Designing a minibinder for an iron-sulfur cluster biosynthesis protein

The starting design is a helical minibinder of 71 residues that rests its third and fourth helices against the target, an iron-sulfur cluster biosynthesis family protein from an unclassified Ligilactobacillus. Every structure and every effect on binding described here is computed, not measured.

Target sequence: MKLTVTAAAEEKLAKYNTPGTLFVLDFEDGVGLSKQGSGTCSFDKEFTLVIADHQTDLSDYQKQLDATYGTWYYKGYSAAFMDSDMTLTVNPRYSNLELKGNRSGLLSADLRIKDVRGKQLTPAHIEE

Starting binder sequence: MSVVKEVIKILKNKKGSDEAYDESIKLLDKNKKKFSDDIFEKFKNLLKDLKEAGHKPGAKIVKMFRKKYFN

Computed backbone of the complex, before any changes:
């Protein structure tokens, strides 16, 4: 799966992209590094961009995107909610990050950033 | 009762066990004609990936899949 990061999006991410930085495209399903685990699906908030490093527990994020900028991981099963070709861009009016897919169109209208570097987080899981 | 709803029921009743995913994949294969090729492959790959990941319950994720592609 391919991720094109536009020049405008690179500018937004540059302050995070230091040596050892790993990007995570985190599907908001209540599992993983994002704390939005209510189980409620919102199409404009289906994903969070997590800023991680090599000390972060990435055991849930075993798949890598073919990205034009940075190193990106995702949860393998979340591929069902993505497209084969995706674009990370900046909304020119509101300057927020957007995630778009070649078949789905808008995958996230406001892709939010959560920086977890240097934090000891226990990834969330769903209890039955 | 739709195929997707039956998969959700299987995964819920058997708590996302390997057997539940195997049963669900068999049910999906049996009903391939009810799906577009694209959606069928996405759904089959989802079930395989959830089984491999071992996360419980997979039923929630299949509910989200239903909402995205079937409303």
């Amino acid at each position: 799966m391919k991720l094109t990061v536009t020049a405008a999006a690179e500018e937004k991410l540059a302050k995070y992209n230091t040596p050892g930085t790993l990007f995570v495209l985190d599907f908001e399903d209540g599992v993983g590094l994002s704390k939005q685990g209510s189980g409620t699906c919102s199409f404009d908030k289906e994903f969070t961009l997590v800023i991680a490093d090599h000390q972060t527990d990435l055991s849930d994020y075993q798949k890598q995107l073919d990205a034009t900028y940075g190193t990106w991981y995702y949860k393998g099963y979340s591929a069902a909610f993505m497209d084969s070709d995706m674009t990370l861009t900046v909304n020119p009016r509101y300057s927020n990050l957007e995630l778009k897919g070649n078949r789905s169109g808008l995958l996230s209208a406001d892709l939010r950033i959560k920086d977890v570097r240097g934090k000891q987080l226990t990834p969330a899981h769903i209890e039955e | 009762m739709s195929v997707v709803k039956e998969v959700i029921k299987i995964l819920k009743n058997k708590k996302g066990s390997d057997e539940a995913y195997d049963e669900s994949i068999k049910l999906l294969d049996k009903n391939k004609k009810k799906f577009s090729d694209d959606i069928f492959e996405k759904f089959k790959n989802l079930l395989k990936d959830l089984k491999e990941a071992g996360h419980k319950p997979g039923a929630k994720i299949v509910k989200m899949f239903r909402k995205k592609y079937f409303n």

The binder's Leu46, Asp49, Leu50, Ile61, Met64, Phe65 and Lys68 gather around a short target helix bearing Tyr77, Ala80 and Phe81. Binder Lys42 and Tyr69 hydrogen-bond to the target backbone, and binder Asp38 forms a salt bridge with target Arg103. Each variant makes replacements in the parent sequence, meaning the best binder so far, and is compared with it.

1. What do Leu46Phe and Leu50Asp do in helix 3? Predicted binding is greatly reduced. Both leucines lie against target Tyr77, with Leu46 also touching target Ala80, whereas the variant finds no reliable position. Burying a charge is costly and a rigid ring needs room, so either replacement could be responsible.

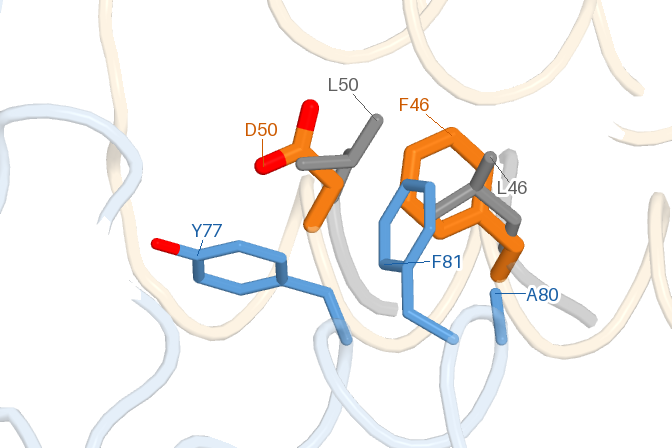
Leu46Phe and Leu50Asp beside target Tyr77, Ala80 and Phe81, with old side chains gray, new ones orange and target residues blue. Throughout, dashed lines are the polar contacts of just the one model drawn; the discussion ignores those that don't recur across predictions.

2. How about Leu46Val, Leu50Phe and Ala53Leu in helix 3, with Pro57Leu in the following loop? This variant ranks far lower. The three helix positions originally touch target Tyr77 and the proline grazes target Ile126 and Glu128, but now the docking is uncertain. All four remain nonpolar, suggesting that shape matters too.

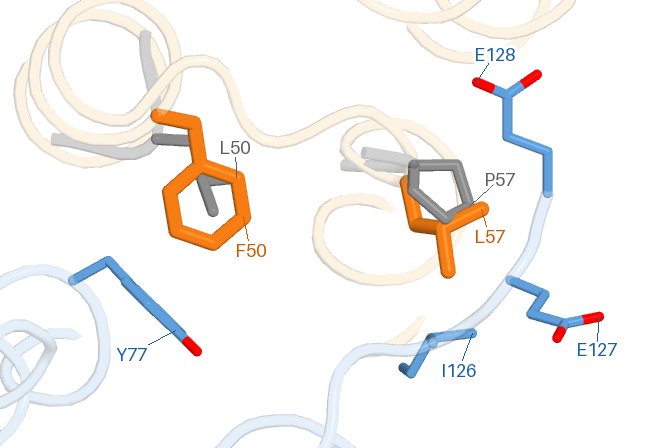
Pro57Leu and Leu50Phe with target Tyr77, Ile126, Glu127 and Glu128.

3. What follows from Lys15Ala in a loop, Leu50Ile in helix 3, and Lys60Leu and Lys68Ile in helix 4? The set is predicted to be very harmful. In the parent sequence, Lys15 and Lys60 brush target Glu128 and Asp29, respectively, and Lys68 lies on target Phe81. No dependable complex emerges, perhaps partly because positive charge is removed near acidic target residues.

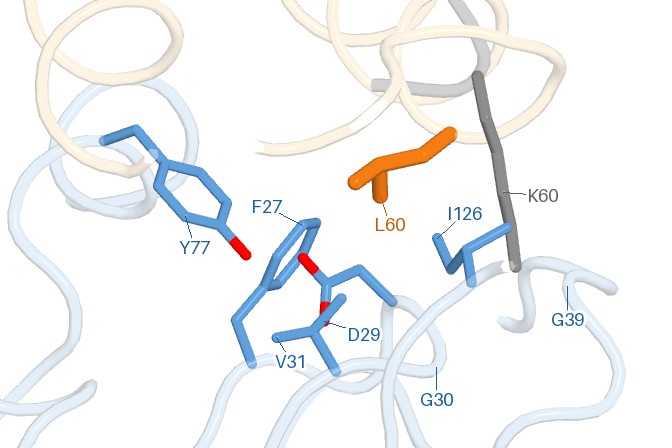
Lys60Leu, overlaid on the earlier pose, near target Phe27, Asp29 and Ile126.

4. Where do Ser2Lys, Leu46Ala, Asp49Glu and Met64Arg leave the design? It scores far below the parent sequence. Ser2 has no steady contact, but the others cover the target's short helix and Phe27. Alanine probably gives up nonpolar packing, although with no settled placement the cause stays open.

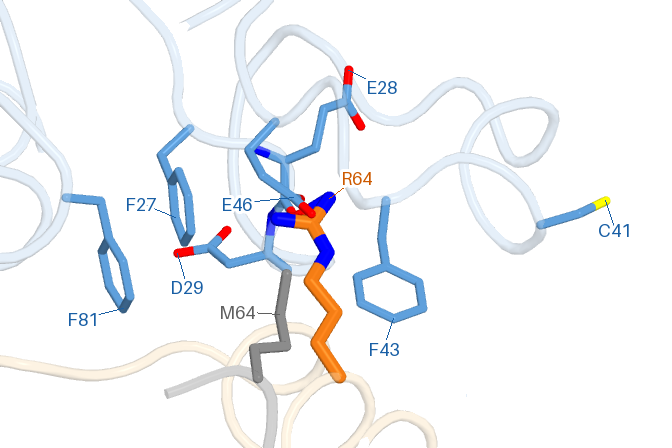
Met64Arg among target Phe27, Glu28, Glu46 and Phe81.

5. What comes of Ala20Gly, Leu46Met and Lys67Arg, in helices 2, 3 and 4? Predicted binding is improved. Met46 keeps the leucine's contacts with target Tyr77 and Ala80 and also reaches Phe81, while binder His55 gains contacts with target Val31 and Tyr77. The other two positions make no steady contact, so methionine's flexible reach is a plausible, unproven explanation. All three replacements enter the parent sequence.

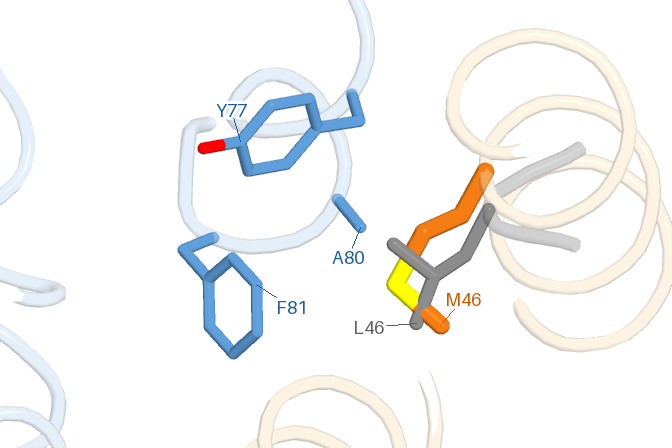
Leu46Met against target Tyr77, Ala80 and Phe81.

6. How does helix 4 take Lys60Asn and Ile61Phe? The variant ranks much lower. Position 60 trades contact with target Cys41 and a hydrogen bond to Glu128 for contact with target Phe43. Phe61 adds target Phe27 to its neighbors, but binder Met46 loses target Phe81, so the larger ring may disturb the packing nearby.

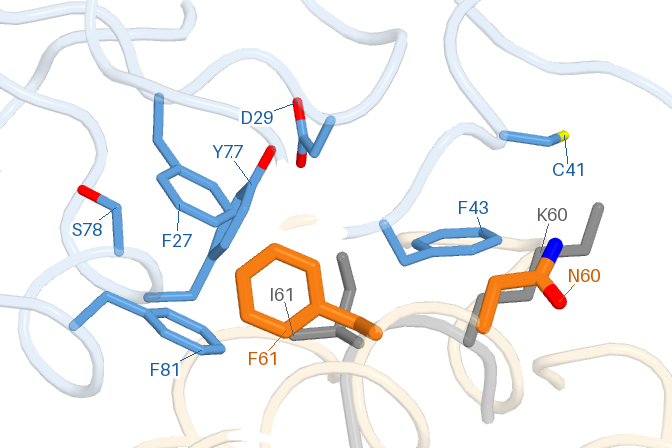
Ile61Phe and Lys60Asn with target Phe27, Cys41, Phe43 and Phe81.

7. What happens with Met46Val, Leu50Tyr and Tyr69Met? Predicted binding is sharply reduced. The original residues all meet the target's short helix, and the variant cannot be placed with confidence. Valine has less reach, tyrosine needs more room than leucine, and methionine lacks Tyr69's hydroxyl for bonding to the backbone of target Ala80. Any of these could contribute.

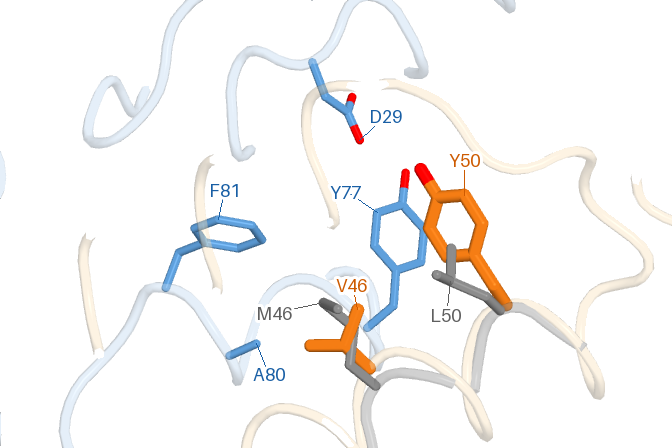
Met46Val and Leu50Tyr, overlaid on the earlier pose, beside target Tyr77, Ala80 and Phe81.

8. And His55Phe in the loop, with Met64Tyr in helix 4? Predicted binding is essentially unchanged, and the parent sequence stays. Phe55 still lies against target Val31 and Tyr77, though without histidine's hydrogen bond. Tyr64 keeps target Phe27 and Phe81 and adds Asp29. Both sites seem to accept these rings, unless a gain masks a loss.

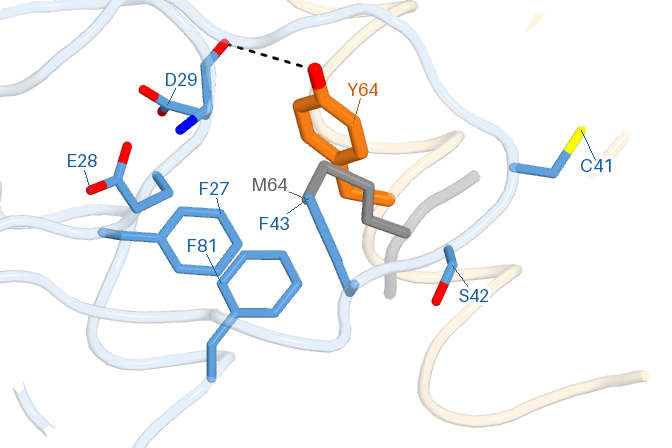
Met64Tyr near target Phe27, Asp29 and Phe81.

9. What is the effect of Asp38Glu, His55Leu, Met64Asn and Tyr69Asp? Together they score far below the parent sequence. No clear binding arrangement remains to inspect. A short polar asparagine probably covers target Phe27 and Phe81 poorly, and a charged aspartate cannot donate a hydrogen bond to the backbone of target Ala80 as tyrosine can.

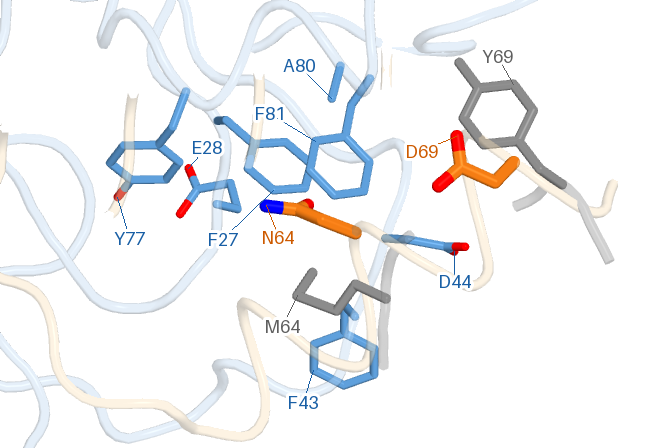
Met64Asn and Tyr69Asp, overlaid on the earlier pose, with target Phe27, Ala80 and Phe81.

10. How do Lys60Arg and Phe65Val fare in helix 4? The pair is predicted to be very harmful. Arg60 only grazes target Asp29 and Ile126, where the lysine engages target Cys41 and Glu128. Val65 keeps target Phe81 but loses Ala80, and binder Met46 slips off target Phe81. Thinner coverage of the target helix may be part of the cost.

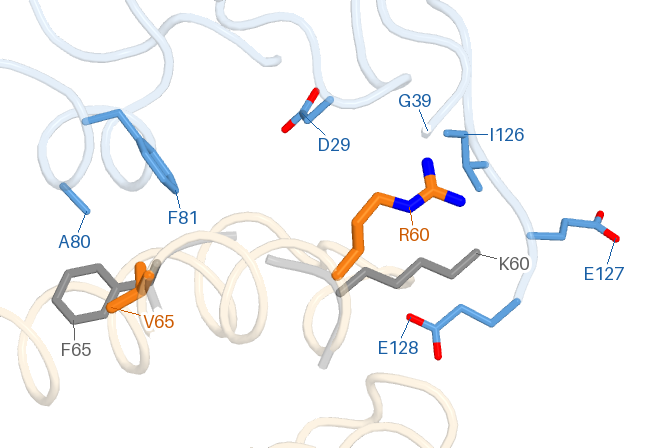
Lys60Arg and Phe65Val with target Asp29, Ala80, Phe81 and Ile126.

11. What about Asp49Glu in helix 3 and Pro57Gln in the loop? This variant ranks higher and becomes the parent sequence. Glu49 stays against target Gly76 and Tyr77 and, being one carbon longer, reaches a salt bridge with target Lys63. Gln57 keeps target Ile126 but loses Glu128, while binder His55 moves its hydrogen bond from target Tyr77 to Asp29. The new charge pair plausibly helps, though its effect is not isolated.

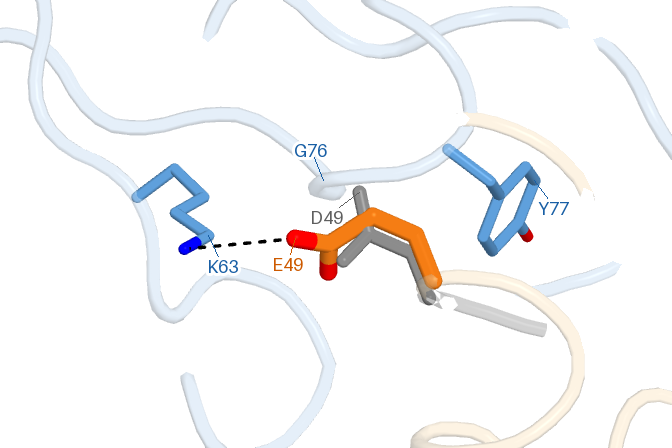
Asp49Glu beside target Lys63, Gly76 and Tyr77.

12. Where do Gln57Met and Met64Phe place the design? It scores below the parent sequence. Met57 adds contact with target Glu128. Phe64 retains target Phe27 and Phe81 but loses target Phe43, Asp44 and Lys45, which Met64 reaches in the current parent sequence. A rigid ring may follow that loop less well.

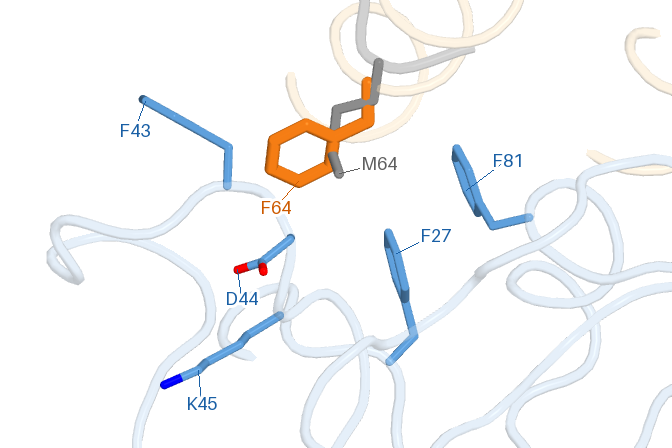
Met64Phe among target Phe27, Phe43, Asp44, Lys45 and Phe81.

13. What results from Asp38Glu, Met46Leu, Ile61Val and Met64Arg? The set is predicted to be harmless, ranking about level, and is not kept. Glu38 loses the salt bridge to target Arg103, Leu46 swaps target Phe81 for Tyr77, and Val61 leaves target Asp29. Arg64 may compensate: it lies along target Phe27 and Phe81, hydrogen-bonds to the backbone of target Glu28 and pairs with target Glu46.

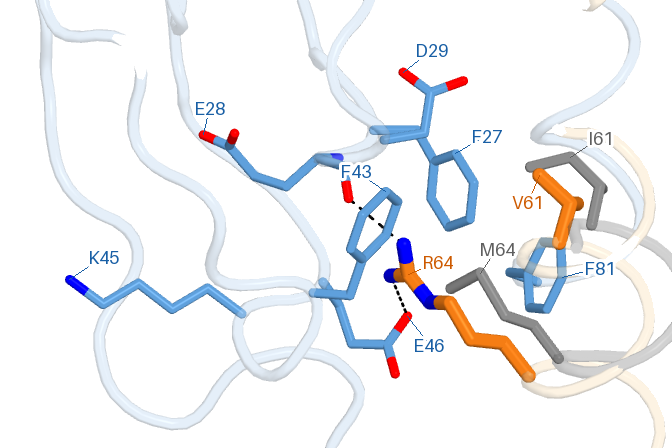
Met64Arg and Ile61Val with target Phe27, Glu28, Glu46 and Phe81.

14. How does the design respond to Asp38Lys, Glu49Ile and Lys56Glu? Predicted binding is greatly reduced. The original residues form salt bridges with target Arg103, Lys63 and Glu128, respectively. Reversing two charges and removing the third probably explains why the variant has no convincing position on the target.

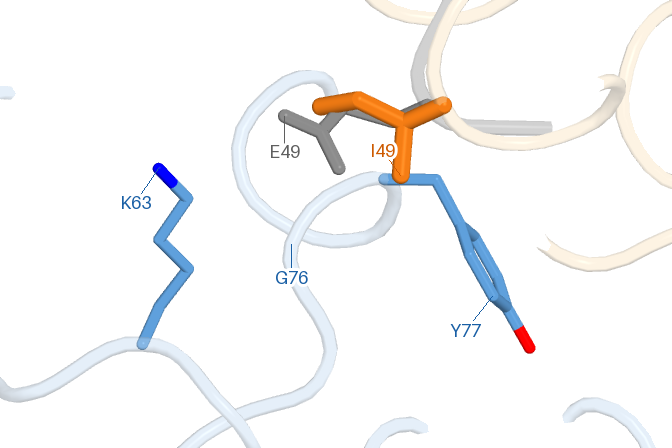
Glu49Ile near target Lys63, Gly76 and Tyr77.

15. What do Met64Ala, Phe65His and Lys68Thr do to helix 4? The variant ranks far lower. In the parent sequence these positions cover target Phe27, Ala80 and Phe81, and Lys68 hydrogen-bonds to target Ser104. The docking becomes unreliable, presumably because smaller or more polar side chains cover this nonpolar patch poorly.

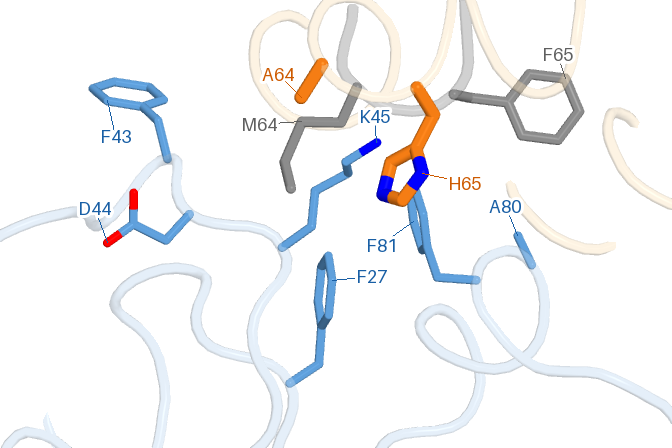
Met64Ala and Phe65His, overlaid on the earlier pose, against target Phe27, Ala80 and Phe81.

16. And the charge reversals Glu49Arg in helix 3 and Lys56Glu in the loop? They are predicted to be strongly harmful. Arg49 still touches target Gly76 and Tyr77 but puts a positive charge beside target Lys63. Glu56 loses the salt bridge to target Glu128 and merely skims that end of the chain. Two attractions appear to have become repulsions.

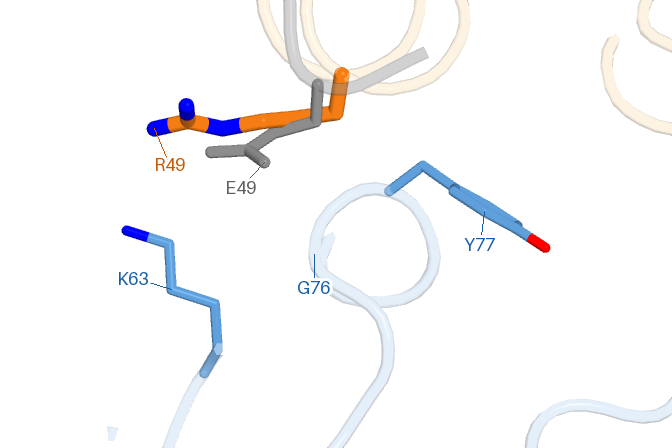
Glu49Arg with target Lys63, Gly76 and Tyr77.

17. What follows from Lys5Leu, Lys34Phe, Lys42Arg and Ile61Val, one in each helix? The variant scores above the parent sequence, and all four are carried forward. Where Lys42 bonds only to the backbone of target Met82, Arg42 also bonds to that of Ala80 and forms a salt bridge with target Asp83. Val61 trades target Asp29 for Tyr77 while keeping Phe81, and binder positions 5 and 34 make no steady contact. Arginine's several hydrogen-bond donors offer a likely explanation, though the others may contribute.

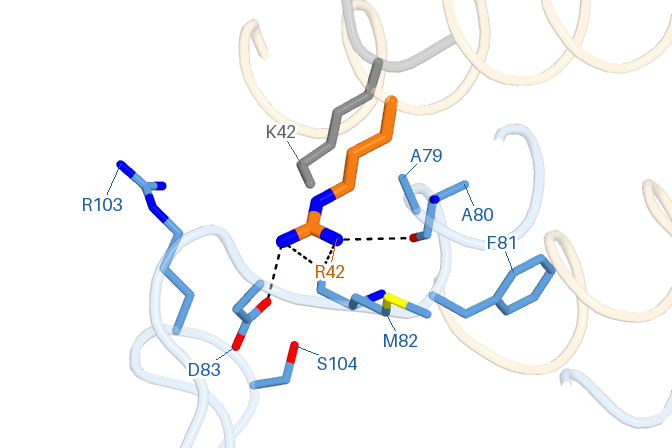
Lys42Arg beside target Ala80, Met82 and Asp83.

18. How do Gln57Leu in the loop and Tyr69Ile in helix 4 fare? Predicted binding is sharply reduced. Leu57 keeps target Ile126 and adds Glu128, but Ile69 loses the backbone bond to target Ala80 and has no steady contact. Binder Arg42 and Lys60 also lose their bonds to the backbones of target Met82 and Asp29. The added packing apparently cannot repay these losses.

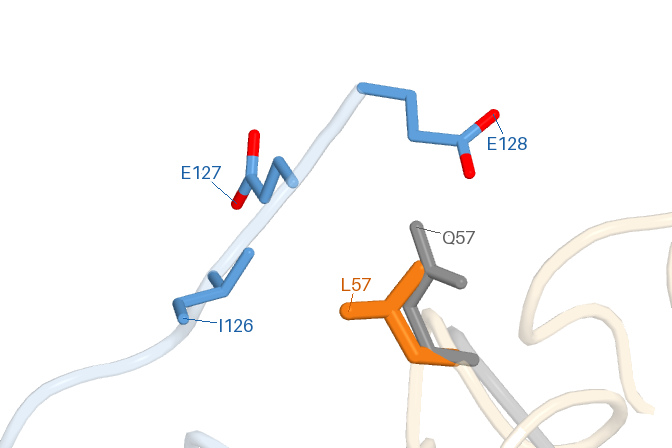
Gln57Leu near target Ile126, Glu127 and Glu128.

The best design is variant 17, which ranks far higher than the start and carries Lys5Leu, Ala20Gly, Lys34Phe, Lys42Arg, Leu46Met, Asp49Glu, Pro57Gln, Ile61Val and Lys67Arg.

Its sequence: MSVVLEVIKILKNKKGSDEGYDESIKLLDKNKKFFSDDIFERFKNMLKELKEAGHKQGAKVVKMFRRKYFN

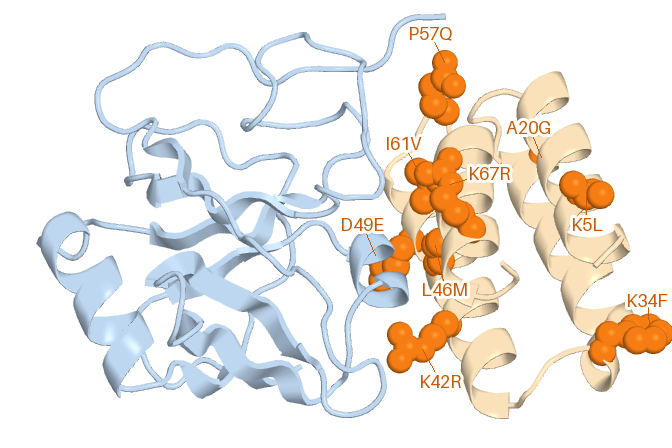
The whole final complex, with the target pale blue, the binder pale orange and side chains that differ from the start as orange spheres.

What, then, does this target want? The predictions favor close nonpolar cover over target Phe27, Tyr77, Ala80 and Phe81, supplied by binder Met46, Leu50, Val61 or Ile61, Met64 and Phe65. Leucine can also serve at 46, and tyrosine or arginine at 64 in some combinations.

Around that patch they favor matched polar partners on the binder: Arg42 for target Asp83 and the nearby backbone, Tyr69 for the backbone of target Ala80, Glu49 for target Lys63, and Asp38 for target Arg103, although that bridge appears dispensable in one variant. Since replacements always come in groups, each preference is an inference. With that caution, the predictions favor keeping Leu50, Lys60 and Tyr69, and avoiding reversed charges at binder positions 49 and 56 or small side chains at 46, 64 and 65.